# Mutations in a minibinder against a DUF721 domain-containing protein

The target is a DUF721 domain-containing protein from the Parcubacteria group.

Target sequence: MEKISFFLERFKTLGLDSLLIKQVFVDVVKKNLNIILPLEDLDIKNGVVSVRAHSALKSELRIKKTVILEEVSKILGPTKISALR

Starting binder sequence: HAAGGGLSPAEIAQAARALAEDRRNFLGALAYLIDRYKNAESEAARRRDLEMIKKNIRRHRRVVRRFLRELAELAQ

This is the structural model for those sequences.
């Protein structure tokens, strides 16, 4: 087991505050879908953003998922958010 | 034997590259927040963005300090 690999992986997820990540995600969604997501409806764990929303809104997010994640990655770096639920 | 463990030169270089990448990402995020702050539509929004900037600077300093401390422990 490589100690350095575990060490580096852990620090990739600790590099930015979750509130900042949430705010960037909200800004990007507003830009792309013209929908304002409340910060309290977001949870971020291990690079995965979970959104508490009705199924219709989740469907809209899924349609634009790739664009949203790409734009967030341009701002925060490619390893900060890797998936949307 | 006393296996001090340590890190090879390649592993140290890998850690340095990770830290450099983290710094680039942090500076990008900070630039984003500064732009948000400069373009805030109200005084309340400007203050919130300023507090987010301050919080992220403080947090990043703590993360880097912890990174370097734990890296030094692995090197021993």
């Amino acid at each position: 087991m490589e100690k350095i690999s575990f060490f580096l992986e852990r620090f990739k997820t600790l590099g930015l505050d979750s509130l900042l990540i949430k705010q960037v995600f909200v800004d990007v969604v507003k830009k792309n879908l013209n929908i304002i997501l409340p910060l309290e409806d977001l949870d971020i764990k291990n690079g995965v953003v979970s959104v508490r929303a009705h199924s219709a809104l989740k469907s809209e997010l899924r349609i634009k998922k790739t664009v949203i994640l790409e734009e967030v990655s341009k701002i925060l770096g490619p390893t900060k958010i890797s998936a949307l639920r | 034997h006393a296996a001090g463990g340590g890190l090879s030169p390649a592993e140290i270089a890998q850690a340095a590259r990770a830290l450099a990448e983290d710094r680039r990402n942090f500076l990008g995020a900070l630039a984003y927040l500064i732009d948000r702050y400069k373009n805030a539509e109200s005084e309340a929004a400007r203050r919130r963005d300023l507090e987010m900037i301050k919080k992220n600077i403080r947090r990043h300093r703590r993360v880097v300090r912890r990174f370097l401390r734990e890296l030094a422990e692995l090197a021993q």

All structures and outcomes described here are computed predictions, not laboratory measurements.

## Asn56→Ser and Arg59→Glu

Both mutations lie in the binder's second helix. Asn56 rests against target Leu20, while Arg59 lies against Leu16 and Asp17, hydrogen-bonding to the backbone of the former and forming a salt bridge with the latter.

The pair is expected to make little difference, and the starting design remains the running best. Ser56 only grazes the target and Glu59 has no consistent contact, which suggests that the arginine's polar interactions are dispensable here.

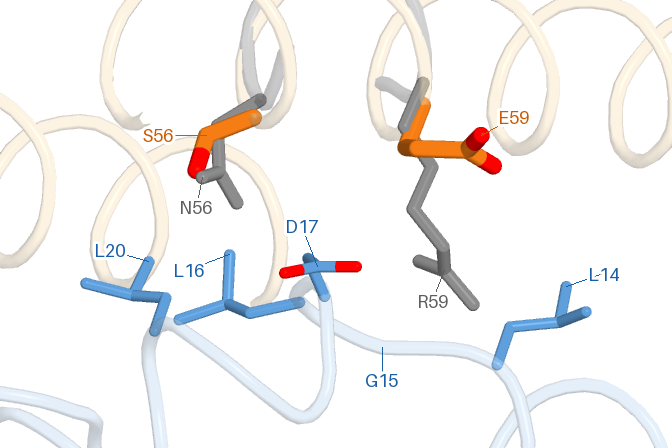
Arg59→Glu and Asn56→Ser near target Leu16, Asp17 and Leu20, with old side chains in gray, new ones in orange and target residues in blue. Throughout, dashed lines are the polar contacts of just the one model drawn; the description keeps to bonds found in a majority of the models.

## Val63→Ala

Further along the second helix, Val63 contacts target Phe11 and Leu14.

Shortening it is expected to hurt. The variant has no reliable modelled pose, so the reason is uncertain, but alanine may be too short to reach these residues.

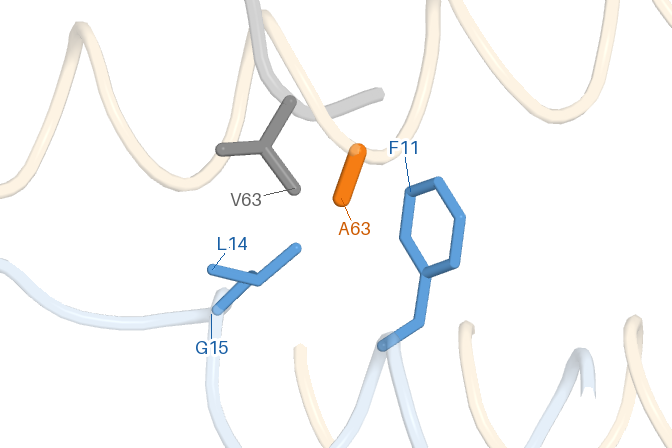
Val63→Ala, overlaid on the earlier design's pose, with target Phe11, Leu14 and Gly15.

## Gly28→Trp, Val63→Ile and Phe67→Leu

Gly28, in the first helix, just brushes target Ile75. In the second, Val63 meets target Phe11 and Leu14, and Phe67 lies against Phe7, Leu8 and Phe11.

Together these mutations are expected to hurt, and the binder cannot be placed with confidence. Tryptophan might crowd a space that glycine leaves open, but none of the three can be singled out.

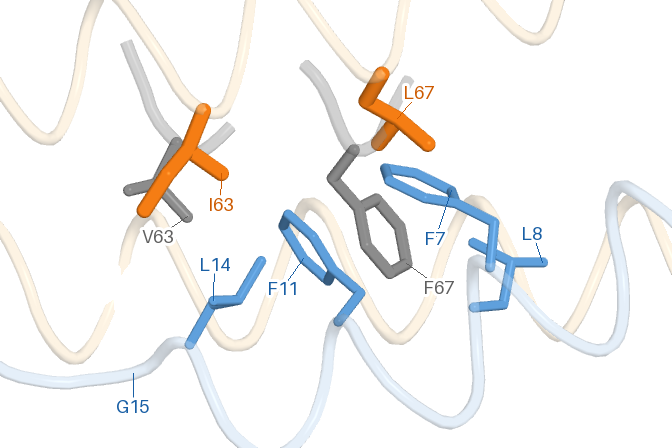
Phe67→Leu and Val63→Ile with target Phe7, Leu8, Phe11 and Leu14.

## Tyr32→Arg

From the first helix, Tyr32 covers target Val24, Asp27 and Ile75 and hydrogen-bonds to Asp27.

Arginine is expected to hurt badly, and no dependable pose emerges. Although it could in principle pair with Asp27, its flexible, charged side chain is probably a poor substitute for a flat ring against valine and isoleucine.

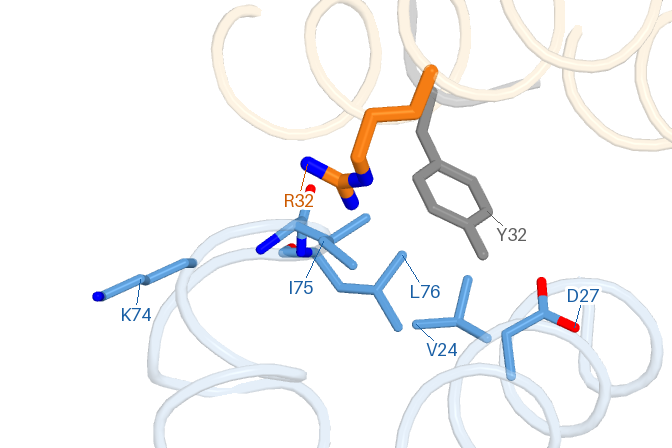
Tyr32→Arg, overlaid on the earlier design's pose, with target Val24, Asp27 and Ile75.

## Leu74→Ala

Near the end of the second helix, Leu74 sits against target Lys3 and Phe7.

This truncation is expected to hurt. The binder's placement becomes uncertain, plausibly because a methyl group covers much less of the Phe7 ring.

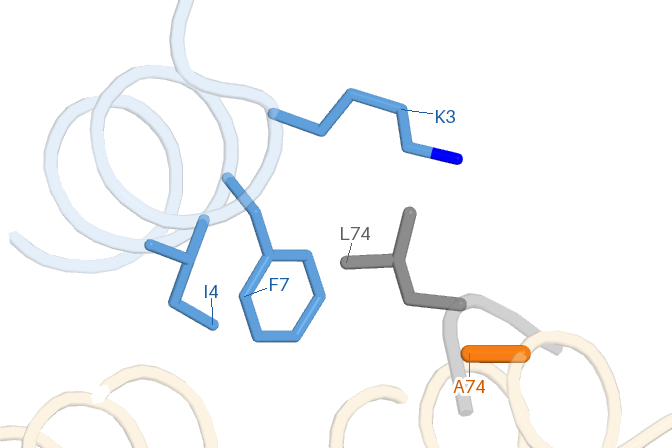
Leu74→Ala, overlaid on the earlier design's pose, with target Lys3, Ile4 and Phe7.

## Leu74→Asn

The same leucine, beside target Lys3 and Phe7, is exchanged for a polar residue of similar shape.

Asparagine is also expected to hurt, again without a trustworthy pose. Taken with alanine, it suggests that this position needs a sizeable nonpolar side chain, since burying an amide costs it hydrogen bonds to water.

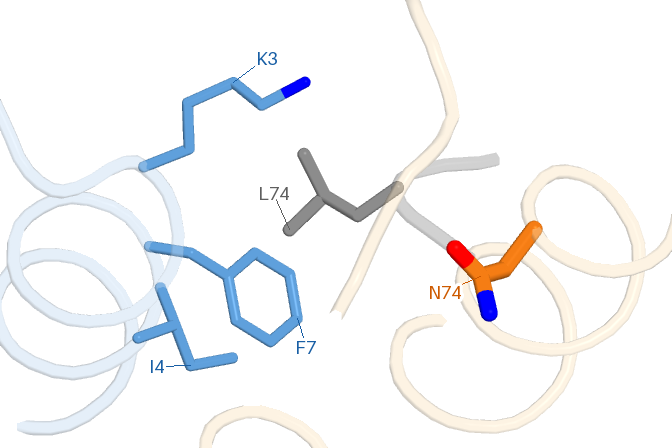
Leu74→Asn, overlaid on the earlier design's pose, beside target Lys3, Ile4 and Phe7.

## Leu71→Lys

One turn earlier in the helix, Leu71 also contacts target Phe7.

The mutation is expected to hurt severely. No convincing pose is available to inspect, but a charge introduced into this nonpolar cluster could disrupt either the interface or the binder's own packing.

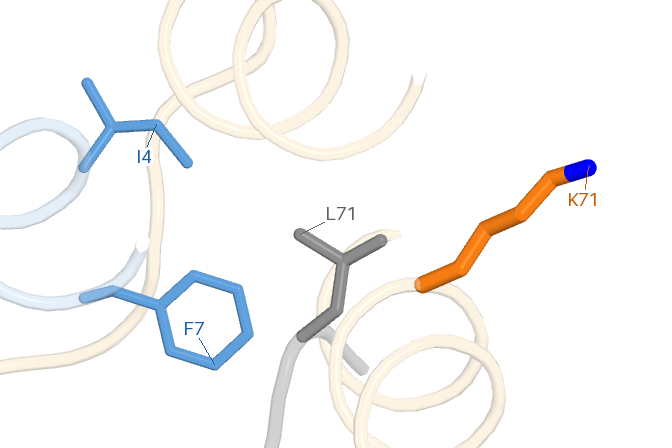
Leu71→Lys, overlaid on the earlier design's pose, with target Ile4 and Phe7.

## Phe67→Ala

This variant removes the ring that binder Phe67 sets against target Phe7, Leu8 and Phe11.

The expected effect is negligible, so the starting design stays the running best. Ala67 still touches Phe7 and Phe11. Binder Leu19 gains contact with Phe11 while binder Leu74 loses Phe7, so the surrounding packing may adjust to compensate. A residue with several contacts need not be essential.

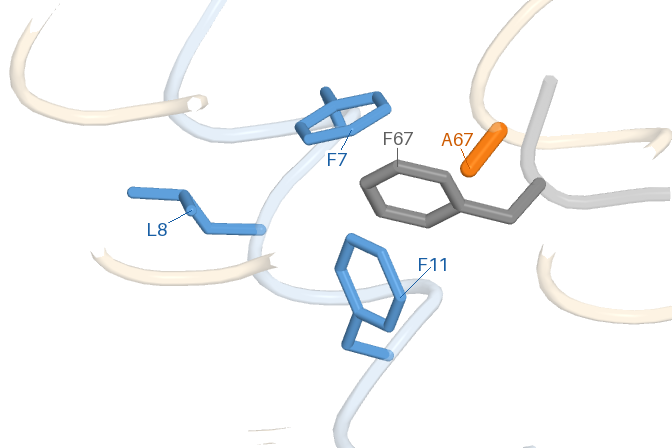
Phe67→Ala with target Phe7, Leu8 and Phe11.

## Lys55→Met

Lys55, in the second helix, lies against target Asp17 and forms a salt bridge with it.

Methionine is expected neither to help nor to hurt, and is not retained. It contacts target Leu19 instead, while binder Asn25, Met52 and Val63 lose their respective contacts with Leu76, Leu20 and Leu14. The new nonpolar contact may offset these losses, or the salt bridge may contribute little.

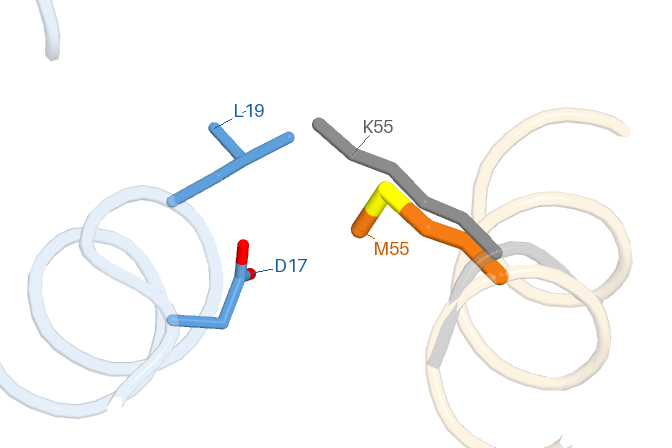
Lys55→Met with target Asp17 and Leu19.

## Ala29→Ile

Ala29 points from the first helix toward target Leu16, Leu20, Ile75 and Leu76, making only glancing contact.

Isoleucine is expected to help, and this variant becomes the running best. Ile29 settles against all three leucines, apparently filling a hydrophobic hollow that alanine leaves partly empty. Binder Tyr32 also gains a hydrogen bond to the backbone of target Gln23, although binder Asn25 loses its packing against Leu76.

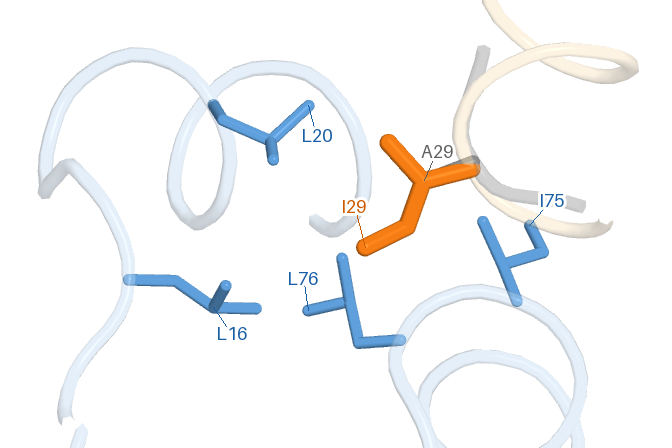
Ala29→Ile with target Leu16, Leu20, Ile75 and Leu76.

## Asn25→Tyr

In the running best, Asn25 sits one turn from Ile29 and only skims target Ile75, Leu76 and Gly77.

This enlargement is expected to help and is carried forward. Tyr25 reaches target Leu16, Ile21, Leu76 and Lys80, probably because its ring spans nonpolar surface that asparagine cannot. Nearby, binder Ile29 loses Leu16, and the hydrogen bond to target Gln23 now comes from binder Arg36 instead of Tyr32.

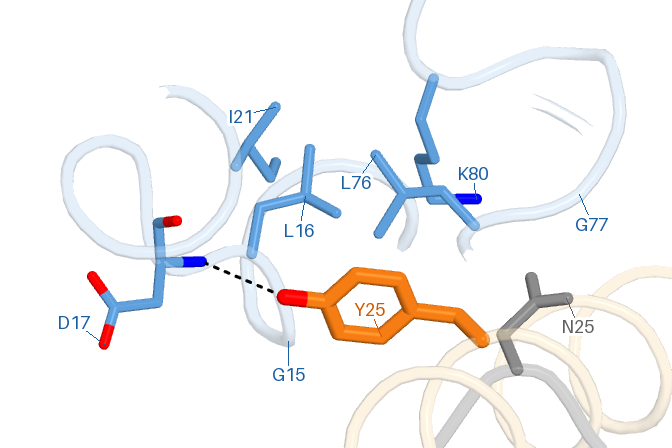
Asn25→Tyr with target Leu16, Ile21, Leu76, Gly77 and Lys80.

## Leu7→Ile, Tyr32→Phe and Arg66→Lys

Binder Leu7, in a loop, contacts target Ile4. Tyr32 lies over target Val24, Asp27 and Ile75 with its hydrogen bond to Asp27, and Arg66 in the second helix sits near the similarly charged target Arg10.

Conservative as they are, the mutations are jointly expected to hurt and are discarded. Ile7 scarcely reaches Ile4, and Lys66 meets Leu14. Phe32 contacts Gln23, Val24 and Asp27 but loses Ile75 and the hydrogen bond. The missing hydroxyl is a plausible cause, though it is not tested alone.

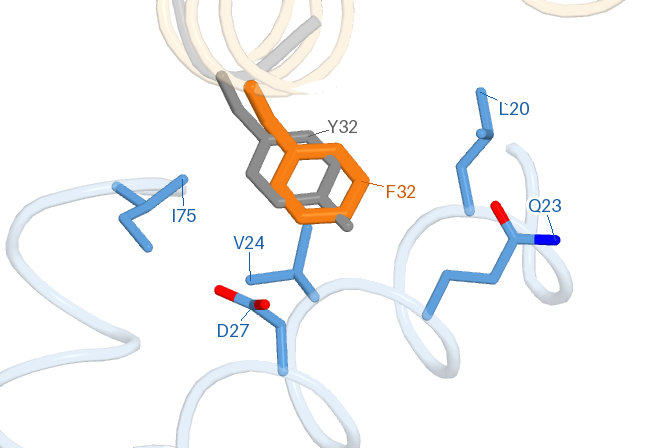
Tyr32→Phe with target Leu20, Gln23, Val24, Asp27 and Ile75.

## Asp22→His and Asp49→Phe

Asp22, in the first helix, lies against target Phe11, whereas Asp49, in the second, has no persistent contact with the target.

Replacing both is expected to help, giving a new running best. His22 keeps the Phe11 contact and Phe49 reaches target Gln23. Binder Tyr25 shifts from Lys80 toward Gly77 and Pro78, and binder Tyr32 regains its hydrogen bond to the Gln23 backbone while losing Ile75. Histidine may suit an aromatic neighbour better than a carboxylate does, and phenylalanine may extend the interface, but their contributions cannot be separated.

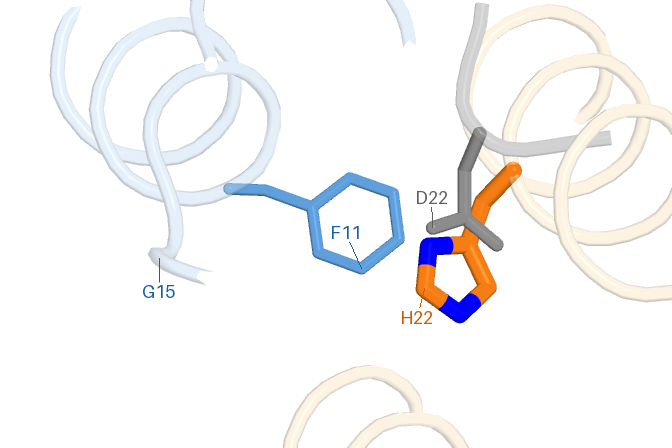
Asp22→His with target Phe11 and Gly15.

## Gly28→Ser, Val63→Glu and Leu74→Met

In the running best, Gly28 has no stable target contact, Val63 touches target Phe11 and Leu14, and Leu74 rests on target Ile4 and Phe7.

The combination is expected to help, and all three mutations are kept. Ser28 hydrogen-bonds to the backbone of target Ile75, while binder Ile29 gains Leu16 and binder Tyr32 gains Leu20 and Ile75. Glu63 retains only Leu14, so position 63 need not be strictly hydrophobic in this setting. Met74 preserves both of leucine's contacts, consistent with a need for nonpolar bulk. The serine may steady the first helix against the target, but the credit belongs to the group.

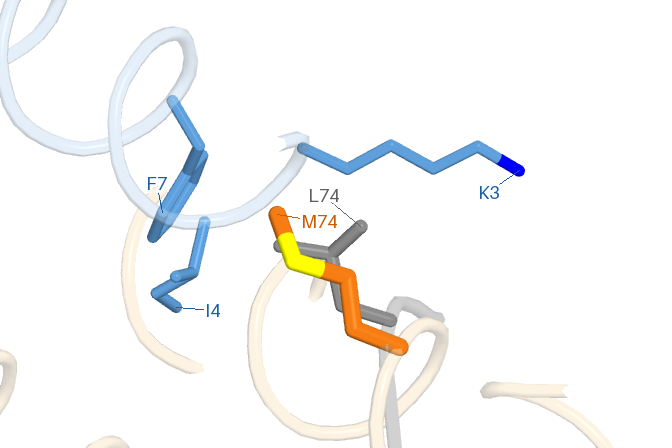
Leu74→Met with target Lys3, Ile4 and Phe7.

## Leu33→Met

Leu33, next to Tyr32 in the first helix, contacts target Leu20.

Methionine is expected to hurt greatly and is not adopted. Met33 still touches Leu20, so the local contact does not explain the result. Elsewhere, binder Ser28 loses its hydrogen bond, and binder Tyr25 leaves Gly77 and Pro78 for Leu16, Lys80 and a hydrogen bond to the Leu76 backbone. Leucine's branched shape may help to hold the helix in position.

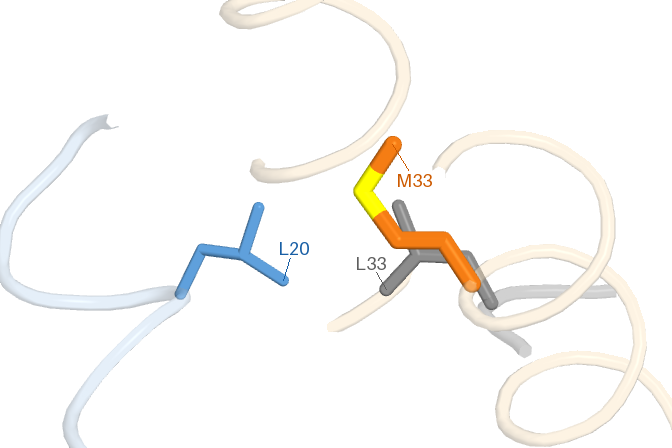
Leu33→Met with target Leu20.

## Asn56→Ile and Glu70→Arg

In the second helix of the running best, Asn56 makes slight contact with target Leu20, and Glu70 lies against target Phe7.

These mutations are expected to hurt considerably and are rejected. Arg70 keeps Phe7, Ile56 contacts Leu14, and binder Ala18 and Leu19 gain contacts around target Leu8, Phe11 and Lys12. However, binder Tyr25 loses Gly77 and Pro78, and Ser28 loses its hydrogen bond. Arginine might be repelled by target Arg10, which pairs with Glu70 in the starting design, or isoleucine might displace the helices.

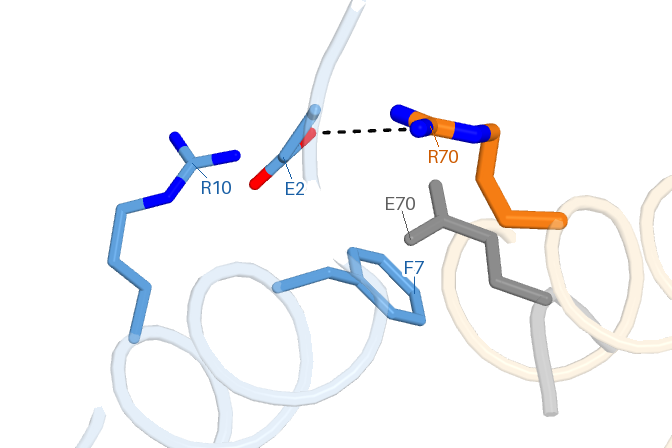
Glu70→Arg with target Glu2, Phe7 and Arg10.

## The final design

The best design overall carries Asp22→His, Asn25→Tyr, Gly28→Ser, Ala29→Ile, Asp49→Phe, Val63→Glu and Leu74→Met. It is predicted to be far better than the starting design, and its interface is modelled with confidence.

Final binder sequence: HAAGGGLSPAEIAQAARALAEHRRYFLSILAYLIDRYKNAESEAARRRFLEMIKKNIRRHRREVRRFLRELAEMAQ

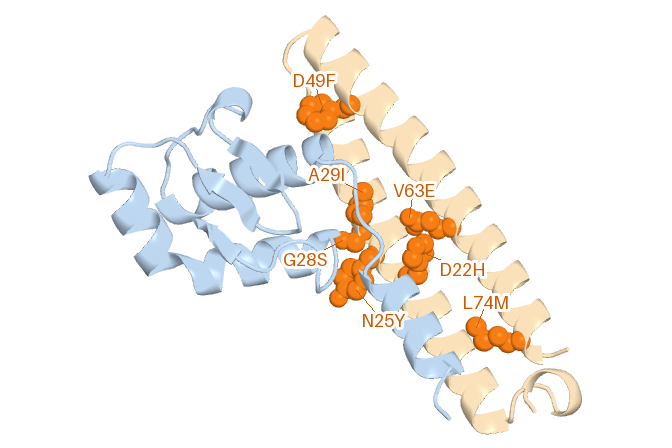
The whole final complex, with the target in pale blue, the binder in pale orange and side chains that differ from the start as orange spheres.

## What the predictions favor

The predictions favor close packing on two largely nonpolar target surfaces. On the one formed by Leu16, Leu20, Val24, Ile75 and Leu76, the binder does best with a large ring at position 25, a branched hydrophobic residue at 29, leucine at 33 and tyrosine at 32, whose hydroxyl can reach target Asp27. Tyr25 and Ile29 each help as single mutations. Around target Ile4 and Phe7, the preference is for leucine at binder position 71 and leucine or methionine at 74.

Binder His22, Ser28, Phe49 and Glu63 are supported only as parts of combinations. The salt bridges from binder positions 55 and 59 to target Asp17 appear optional in the starting design, as does the ring at 67.

The predictions disfavor arginine at binder position 32, methionine at 33, alanine at 63, lysine at 71 and short or polar side chains at 74. They also disfavor Ile56 combined with Arg70, and the variants containing Trp28 or Phe32, although the individual effects of those residues remain unresolved.